# Fitting an antibody Fv to the flagellar protein FlbD

A site built largely from β-strands poses two chemical problems at once. Its exposed backbone groups need hydrogen-bond partners at the proper distance and angle, while its mixture of nonpolar, polar and charged side chains needs a complementary surface. The bacterial flagellar protein FlbD presents such a site, here to an antibody Fv. All structures and binding effects below are computed rather than measured, and may be mistaken.

Target sequence: MIALTRLNGTKYYLNADLIVTVEGTPDTVISLTNGTKFVVKDRPEEVVHLIIEYQKLVHNTAKELVRGE

Starting Fv: VH: QVHLVQSGSELKKPGASVKVSCKASGYTFTDRAIKWVRQAPGQGLEWMGWINPKVGKPAYAQGFTGRFVFSLDTSVDTAFLEISSLKTEDTGIYYCATGDDWIYPDDDDRDIVEIVWGRGTLVTVSS VL: QSVLTQPPSASGTPGQSVNISCSGSSSNIDDYDRYWYQQLPGTAPKLLIYRNNKRPSGVPDRFSGSKSDTSASLAISGLRSEDEADYYCATLDYFNGRDLFGGGTKLTVL

Co-folded model of the target and the binder:
């Protein structure tokens, strides 16, 4: 799981394996496989770092089906 | 105006296959995921999974990982649900749905949501 | 395996108000937003409320939503006979990567 800070300061716990894209335009927008889009305070680089750190910590369970592309 | 147009009703025998179509219009097809929902007669809504055109790889709910296949034809902006080895308990209405679901702070007037459902396809499986 | 629990039925008379509850059974989903759908007989579901308390364009303000820690509520004021329908609460479970529907509530307008 990764914790993302929304623009209003609240946190959302999100399965990183659902993430398709992370864009800065100018806000950070995270698009999910289910079509949901989050606008968050974290910079795109910070989100990518969180995803990488999550993937490093996780043994190769359900998350591997993902997106290593 | 976003629209999802589903194929017509199907009457099938056990053991047959069916392919339900869901044609999208009014938006760029690759921008949104397509979700599939089943409703058995007299029952509630049951999420079956989704398929995202940008990914192409479907996600299936528990219980729908076998005989149920989601697919896309982006040349005609159409999603498909195929059910093989039909059983009588597969009888029900099958809906496709899509929509923009932007999660903004509560005070952000840019919160525009458009969740659109198809009208449903009745699939009847009987001897 | 309904993670979202709704009463199976509710009723009211024209002009009254009713509330339909939706209780989560898991702390993981308690943090996620609630959505409400109206399903008129023989029709596809229609979105009434998104993100707990927001109405899409074209939904009358007599429909309102609220959410507390573990529970959400759909309120319908000024009941009309055309409100007789099934109502479903829903959520997007970003922890497990799934959509969830409550079991639905059949509203009868007497």
């Amino acid at each position: 799981m990764i914790a993302l800070t929304r623009l209003n300061g609240t946190k959302y716990y999100l399965n990183a394996d659902l993430i398709v894209t992370v864009e800065g335009t100018p806000d950070t927008v995270i698009s999910l496989t289910n079509g949901t889009k989050f606008v968050v305070k974290d910079r795109p680089e910070e989100v990518v770092h969180l995803i990488i750190e999550y993937q490093k910590l996780v043994h190769n369970t359900a998350k591997e089906l993902v997106r290593g592309e | 105006q976003v629209h999802l147009v589903q194929s017509g009703s199907e009457l099938k025998k056990p053991g047959a296959s069916v392919k339900v179509s869901c044609k999208a219009s009014g938006y760029t097809f690759t921008d949104r995921a397509i979700k599939w929902v089943r409703q058995a007669p007299g029952q509630g809504l049951e999420w079956m999974g989704w398929i995202n055109p940008k990914v192409g790889k479907p996600a299936y709910a528990q219980g729908f990982t076998g005989r149920f296949v989601f697919s896309l034809d982006t040349s005609v902006d159409t999603a498909f649900l195929e059910i093989s080895s039909l059983k009588t308990e597969d009888t029900g209405i099958y809906y496709c749905a899509t929509g923009d679901d932007w999660i903004y702070p509560d005070d952000d007037d840019r919160d525009i949501v458009e969740i659109v459902w198809g009208r449903g396809t009745l699939v009847t499986v009987s001897s | 395996q309904s993670v979202l629990t709704q009463p199976p039925s509710a009723s009211g008379t024209p002009g009254q108000s009713v509330n339909i509850s939706c209780s989560g059974s898991s702390s993981n989903i308690d943090d996620y937003d609630r959505y409400w759908y109206q399903q008129l007989p023989g029709t596809a579901p229609k979105l009434l409320i998104y993100r707990n308390n927001k109405r899409p364009s074209g939904v009358p303000d007599r429909f309102s939503g609220s959410k507390s820690d573990t529970s959400a509520s759909l309120a319908i004021s000024g009941l009309r006979s055309e409100d007789e329908a099934d109502y479903y609460c829903a959520t997007l479970d970003y922890f497990n990567g799934r959509d969830l529907f409550g079991g639905g509530t059949k509203l009868t307008v007497l």

The prefixes H: and L: mark the antibody's heavy and light chains, and unprefixed residues belong to FlbD. Numbering is sequential along each chain and follows no antibody scheme. Each variant is made from, and compared with, the parent sequence, meaning the best design so far.

## Variant 1: L:G97D

L:Gly97, in CDR-L3, only grazes Leu18 on a target helix. With L:G97D, predicted binding goes down. No reliable complex emerges, so the cause is uncertain, but the position may lack room for a side chain or need a backbone conformation that favors glycine.

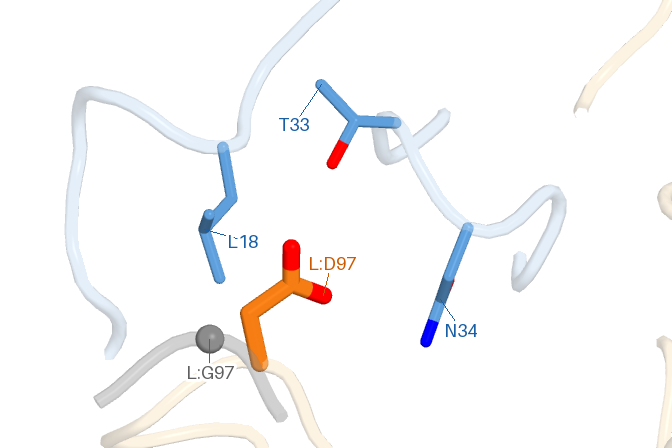
L:G97D near Leu18, Thr33 and Asn34, with the old residue in gray, the new one in orange and the target in blue. Throughout, dashed lines are the polar contacts of just the one model drawn; the text follows the consensus of the predictions, so the two can differ.

## Variant 2: L:D31N

L:Asp31, in CDR-L1, lies at the fringe of Tyr12 and Tyr13. The predicted consequence of L:D31N for complex formation is a gain, and the mutation joins the parent sequence.

The asparagine brushes Thr10, Lys11 and Tyr12, while Val39 loses its packing with H:Trp102 and its backbone hydrogen bond with H:Ile103. Removing a charge while keeping the shape may help, but these contacts do not explain the gain.

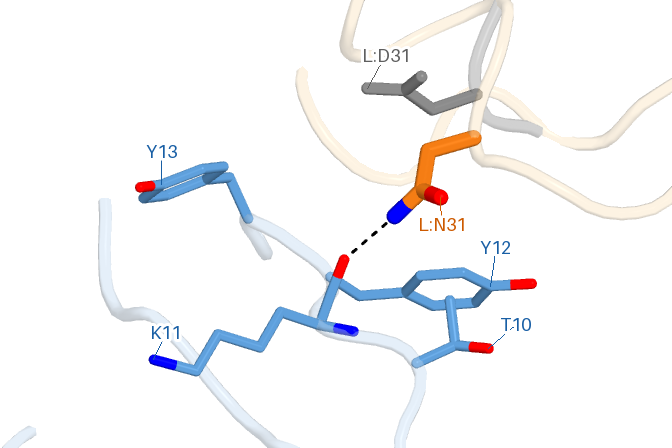
L:D31N beside Thr10, Lys11, Tyr12 and Tyr13.

## Variant 3: L:Y94I

L:Tyr94, in CDR-L3, rests against Tyr12, Leu14, Leu32 and Phe38, and its backbone pairs with that of Asn15. The computed verdict on L:Y94I is greatly reduced binding. The Fv cannot be placed with confidence. In this parent sequence, a smaller, branched side chain may fit the nonpolar patch less well than a ring.

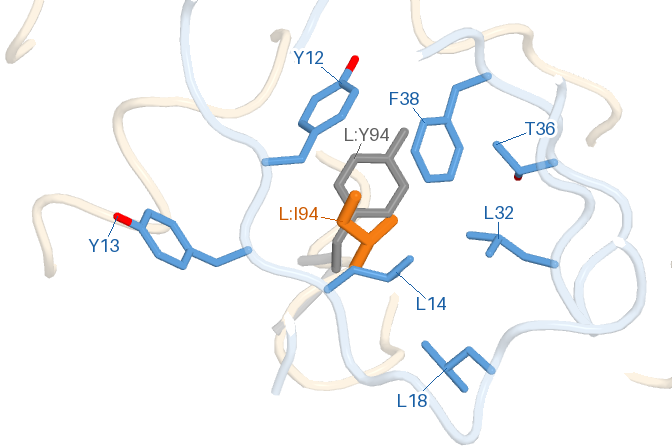
L:Y94I among Tyr12, Leu14, Leu32 and Phe38.

## Variant 4: L:G97Y

L:G97Y puts a large, neutral ring where glycine skims Leu18. Modelled binding falls sharply, leaving no dependable structure. Since aspartate and tyrosine both do poorly, crowding or backbone strain is a likelier cause than charge alone.

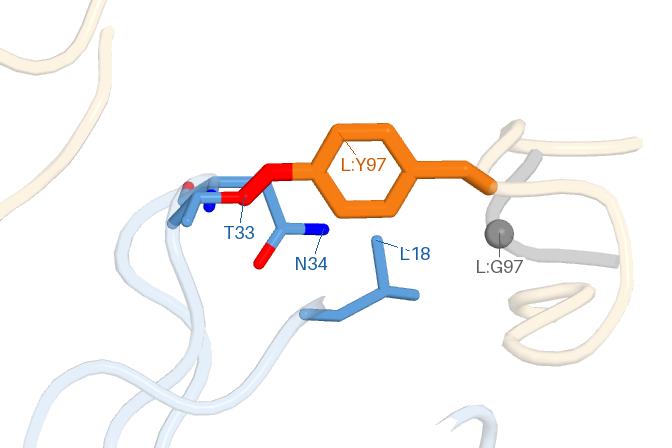
L:G97Y near Leu18, Thr33 and Asn34.

## Variant 5: H:N52H, H:P105L and L:Y94G

H:Asn52, in CDR-H2, hydrogen-bonds to the Thr33 backbone, H:Pro105, in CDR-H3, leans on Leu7, and L:Tyr94 covers the patch around Leu14. The expected consequence of mutating them together is a large loss of binding. No credible complex forms in the model. Removing the ring plausibly sacrifices packing, but the effects cannot be separated here.

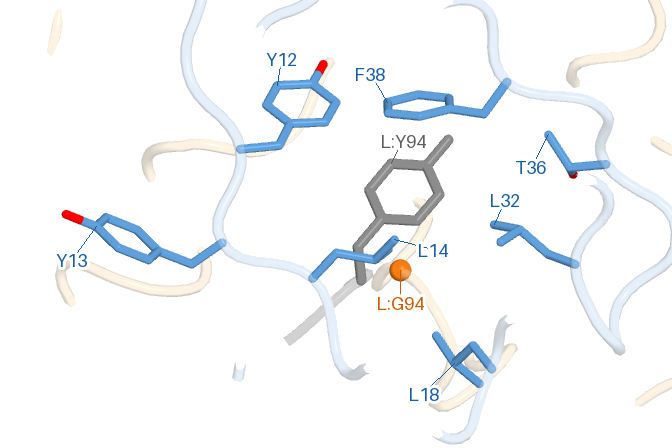
L:Y94G overlaid on the parent's pose, with Tyr12, Leu14, Leu32 and Phe38.

## Variant 6: H:D101P, H:W102E and L:Y94G

In CDR-H3, H:Asp101 pairs backbone to backbone with Lys37, and H:Trp102 lies against Val29 and Lys37. L:Tyr94 again gives up the ring that meets Leu14 and Phe38. The predicted verdict is reduced binding.

The new contacts are unresolved. Proline lacks an amide hydrogen for strand pairing, and glutamate and glycine both remove aromatic surface, so any of the three could contribute.

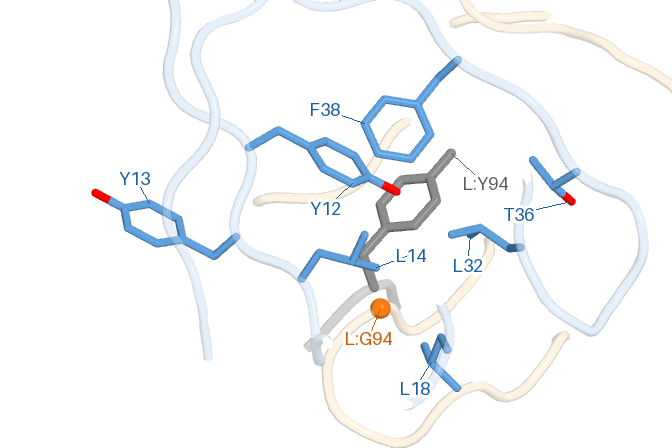
L:Y94G facing Tyr12, Leu14, Leu32 and Phe38.

## Variant 7: H:D101I

H:Asp101 holds Lys37 through its backbone alone, and H:D101I makes its side chain nonpolar. Predicted binding rises greatly, and the mutation is carried forward.

The isoleucine keeps the backbone bond and adds packing against Thr36, whose methyl group suits a hydrocarbon neighbor. Elsewhere, the H:Asp31 backbone bonds to Lys37, H:Ala33 meets Asn34 and H:Val55 meets Val20. Backbone bonds from H:Asp100 to Thr36 and from L:Asp33 to Tyr12 disappear, as does L:Tyr94 packing on Tyr12. A β-branched residue favors extended backbone, so it probably steadies the strand pairing as well as covering it.

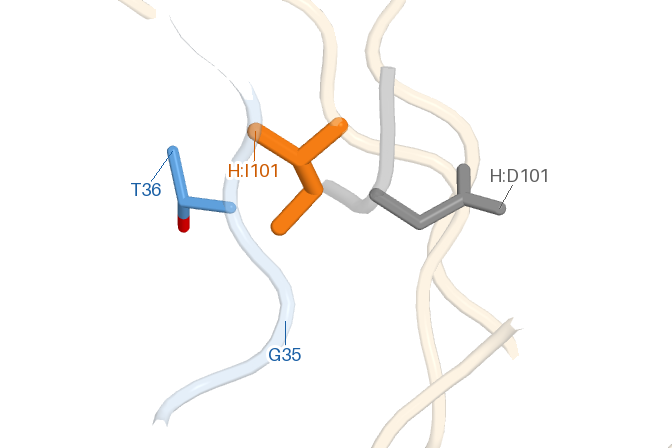
H:D101I next to Gly35 and Thr36.

## Variant 8: L:Y94I

L:Y94I recurs in the new parent sequence, where the tyrosine contacts Leu14, Leu32 and Phe38 and still pairs with Asn15. The computed consequence for complex formation is a large loss. No trustworthy pose results, so H:Ile101 apparently cannot compensate for the altered light-chain loop.

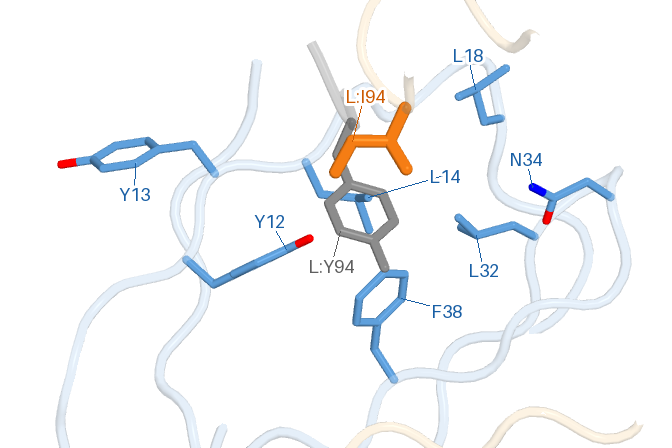
L:Y94I with Leu14, Leu32 and Phe38.

## Variant 9: H:D106S, L:Y32R and L:D33P

H:Asp106 lightly touches Thr5, Arg6, Leu7 and Lys41. In CDR-L1, L:Tyr32 hydrogen-bonds to the Tyr13 backbone, while L:Asp33 both bonds to and packs against Tyr12. The modelled verdict is much weaker binding.

The bound arrangement is uncertain. Proline may distort CDR-L1, and removing two acids while adding arginine may suit the site's basic residues poorly.

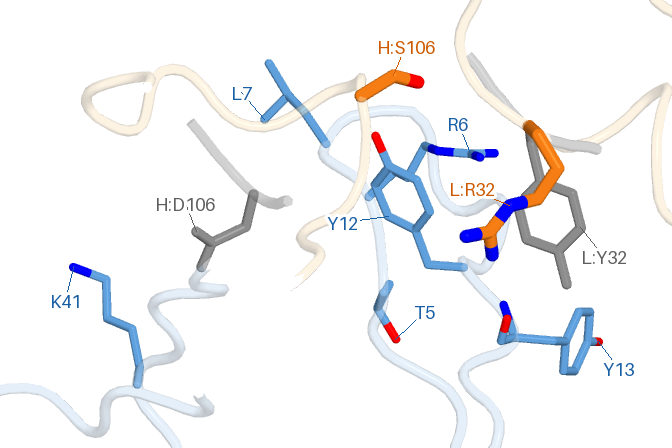
H:D106S and L:Y32R overlaid on the parent's pose, near Arg6, Leu7, Tyr12, Tyr13 and Lys41.

## Variant 10: H:T28D

H:Thr28, in CDR-H1, has no persistent contact with FlbD. With H:T28D, predicted binding stays about level, and the parent sequence keeps threonine. The aspartate also finds no partner, so its charge is probably too remote to matter.

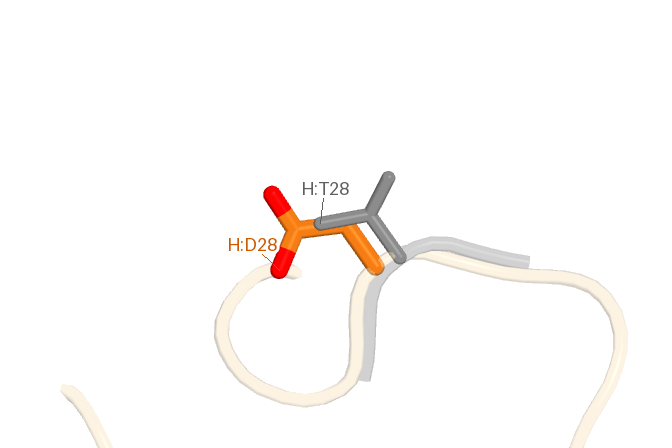
H:T28D, with no target residue close enough to draw.

## Variant 11: H:N52Y, H:W102F and L:Y32T

H:Asn52 bonds to the backbone of Leu32 and Thr33, H:Trp102 spans Val29, Lys37 and Val39, and L:Tyr32 reaches the Tyr13 backbone. The predicted consequence of these mutations is a steep loss of binding. Without a reliable structure, crowding at H:52, a smaller ring at H:102 and shorter reach at L:32 all remain possible causes.

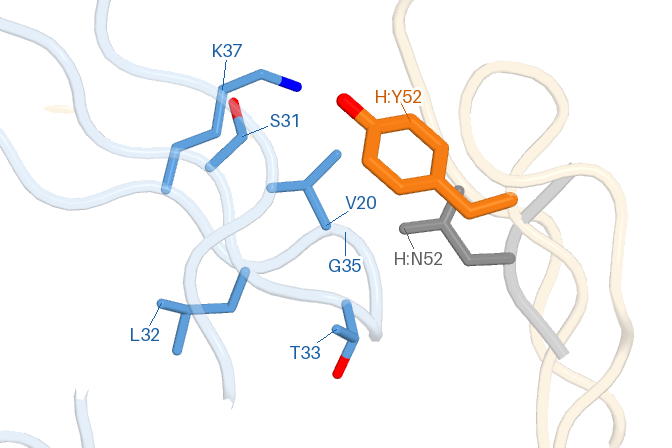
H:N52Y near Val20, Leu32, Thr33 and Lys37.

## Variant 12: H:I103T

H:Ile103 presses against Tyr12 and Phe38 while its backbone pairs with Lys37 and Val39, like an added β-strand. The computed verdict on H:I103T is severely reduced binding. No convincing pose is found. Threonine preserves β-branching, so the likely trouble is a hydroxyl where the aromatic neighbors favor hydrocarbon.

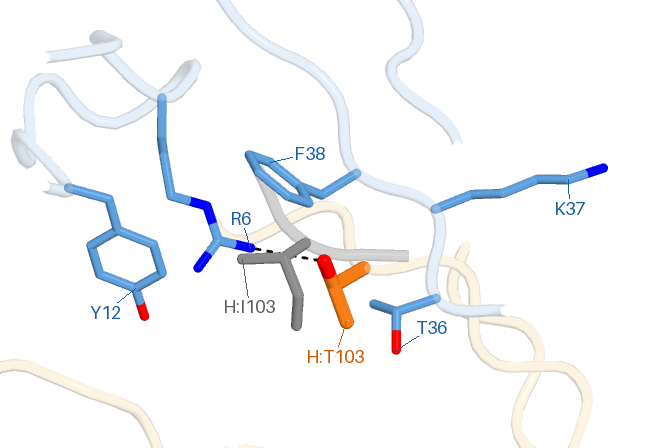
H:I103T beside Tyr12, Lys37 and Phe38.

## Variant 13: H:I103A

H:I103A trims the same side chain, which meets Tyr12 and Phe38, to a methyl group. Expected binding drops steeply.

Alanine retains the Lys37 backbone bond and touches Phe38, but loses Tyr12 and the Val39 bond. H:Ile101 also leaves Thr36, and H:Lys54 comes near the like-charged Lys37. Although a few contacts appear elsewhere, the pattern suggests that bulk at H:103 helps seat the whole loop.

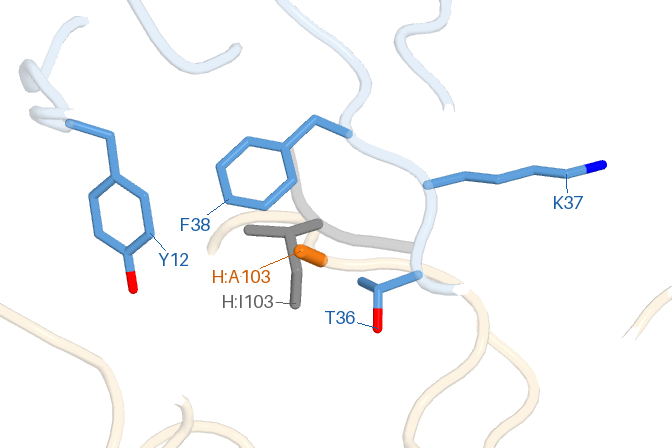
H:I103A with Tyr12, Thr36, Lys37 and Phe38.

## Variant 14: H:D106G, L:D33L and L:L92A

H:Asp106 sits loosely by Thr5, Arg6, Leu7 and Lys41, L:Asp33 bonds to and rests on Tyr12, and L:Leu92 just reaches Thr36. The modelled consequence for complex formation is a large loss. The interface cannot be defined, though a lost hydrogen bond, a more flexible CDR-H3 or weaker support for CDR-L3 could each play a part.

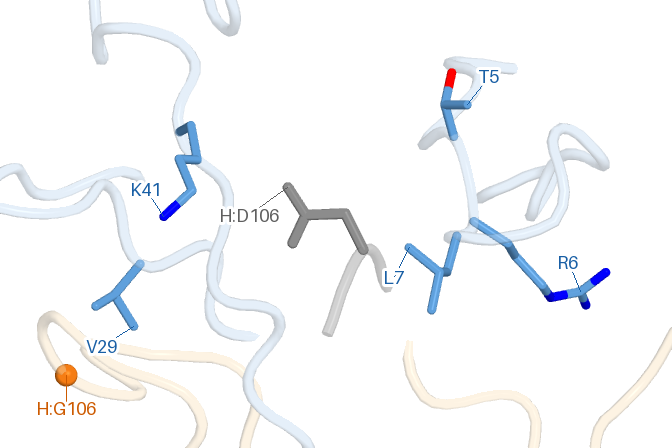
H:D106G overlaid on the parent's pose, near Thr5, Arg6, Leu7 and Lys41.

## Variant 15: H:I103V

H:I103V removes one carbon from the side chain facing Tyr12 and Phe38. The predicted verdict is essentially unchanged binding, and isoleucine stays in the parent sequence.

Valine preserves that packing and the backbone bonds to Lys37 and Val39, and L:Tyr94 regains Tyr12. Valine and threonine are nearly the same shape, so this position appears to need nonpolar character as well as more bulk than alanine offers.

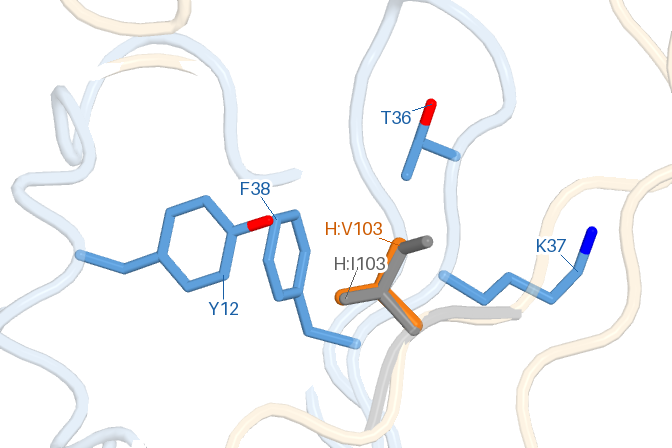
H:I103V with Tyr12, Thr36, Lys37 and Phe38.

## Variant 16: L:Y94G

L:Y94G, now alone, deletes the side chain that covers Leu14, Leu32 and Phe38. Computed binding falls a long way, and no pose is well supported. Glycine probably leaves the patch uncovered and loosens the loop. It may account for the losses in variants 5 and 6, although their parent sequence differs.

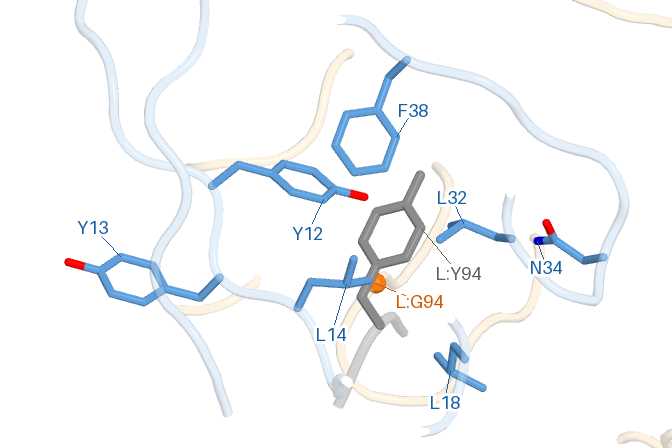
L:Y94G opposite Leu14, Leu32 and Phe38.

## Variant 17: H:D100E, L:I29V and L:Y94I

Neither H:Asp100 nor L:Ile29 contacts FlbD steadily, whereas L:Tyr94 lies on Leu14, Leu32 and Phe38 and pairs with Asn15. The predicted consequence for complex formation is a gain, and all three mutations enter the parent sequence.

L:Ile94 packs against Leu14 and Phe38 but gives up Leu32 and Asn15, while H:Glu100 and L:Val29 make no lasting target contact. In CDR-H3, H:Pro105 switches its backbone bond from Leu7 to Arg6, and H:Asp106 now packs against Arg6 and bonds to the Leu7 backbone. H:Asp31 loses Lys37, and H:Ile103 loses Tyr12.

L:Y94I alone is strongly unfavorable in variants 3 and 8, so one or both companions may adjust the loops to accommodate it. The contacts do not reveal how, and no single mutation can take the credit.

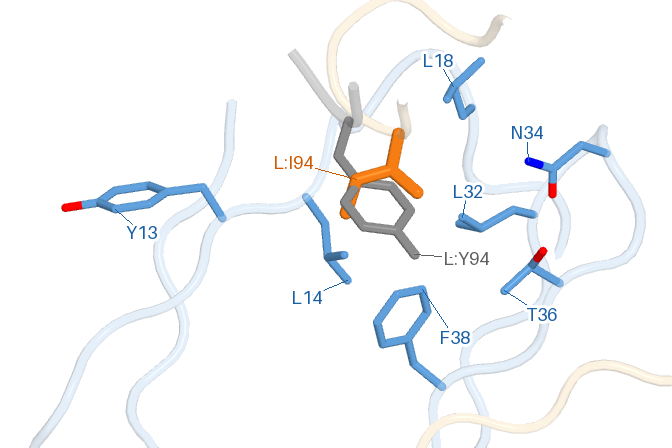
L:Y94I among Leu14, Leu32, Thr36 and Phe38.

## Variant 18: H:N52L, H:I103A and L:F95K

H:Asn52 bonds to the Thr33 backbone, and H:Ile103 pairs with Lys37 and Val39 while touching Phe38. L:Phe95 rests on Met1 and bonds through its backbone to Asn15. The computed verdict is greatly reduced binding.

No dependable complex results. H:I103A is already costly alone, and losing a hydrogen-bonding amide and placing a charge by Met1 may add to the damage.

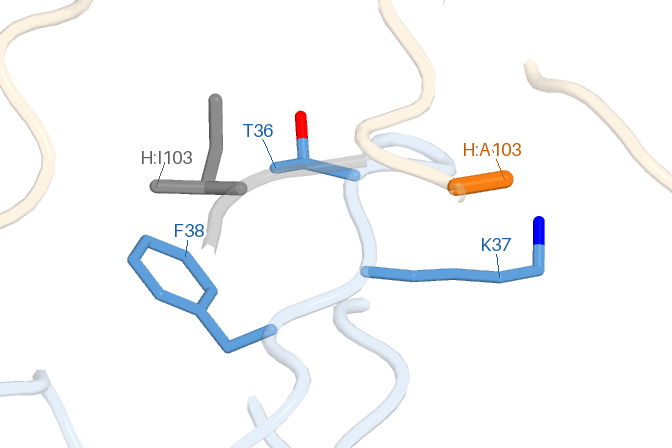
H:I103A overlaid on the parent's pose, with Thr36, Lys37 and Phe38.

## What FlbD asks of a binder

The best design is variant 17, which carries H:D100E, H:D101I, L:I29V, L:D31N and L:Y94I. It is predicted to bind far better than the starting Fv, through a confidently modelled interface.

Final Fv: VH: QVHLVQSGSELKKPGASVKVSCKASGYTFTDRAIKWVRQAPGQGLEWMGWINPKVGKPAYAQGFTGRFVFSLDTSVDTAFLEISSLKTEDTGIYYCATGEIWIYPDDDDRDIVEIVWGRGTLVTVSS VL: QSVLTQPPSASGTPGQSVNISCSGSSSNVDNYDRYWYQQLPGTAPKLLIYRNNKRPSGVPDRFSGSKSDTSASLAISGLRSEDEADYYCATLDIFNGRDLFGGGTKLTVL

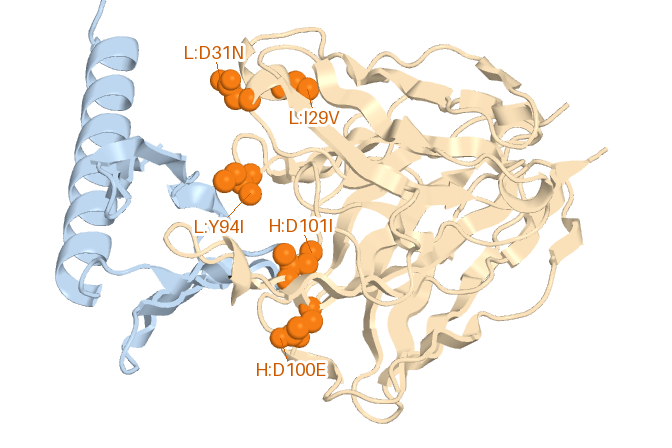
The final complex, with FlbD in pale blue, the Fv in pale orange and the mutated side chains as orange spheres.

The predictions favor a CDR-H3 that pairs with the target backbone at Lys37 and Val39 and carries nonpolar, β-branched side chains: isoleucine at H:101 against Thr36, and isoleucine or valine at H:103 against Phe38. They also favor nonpolar cover for Leu14 and Phe38 from L:94, supplied by tyrosine, or by isoleucine when H:D100E and L:I29V accompany it. At L:31, asparagine is preferred to aspartate.

Around this core, H:Trp102 covers Val29, Lys37 and Val39, H:Trp50 and H:Asn52 bond to the Thr33 backbone, H:Pro105 and H:Asp106 engage Arg6, and L:Phe95 meets Met1. None is mutated alone, so their individual requirements are less certain.

The predictions disfavor a small or polar residue at H:103, glycine at L:94, and aspartate or tyrosine in place of L:Gly97. They also caution against separating L:Y94I from the combination in which it succeeds.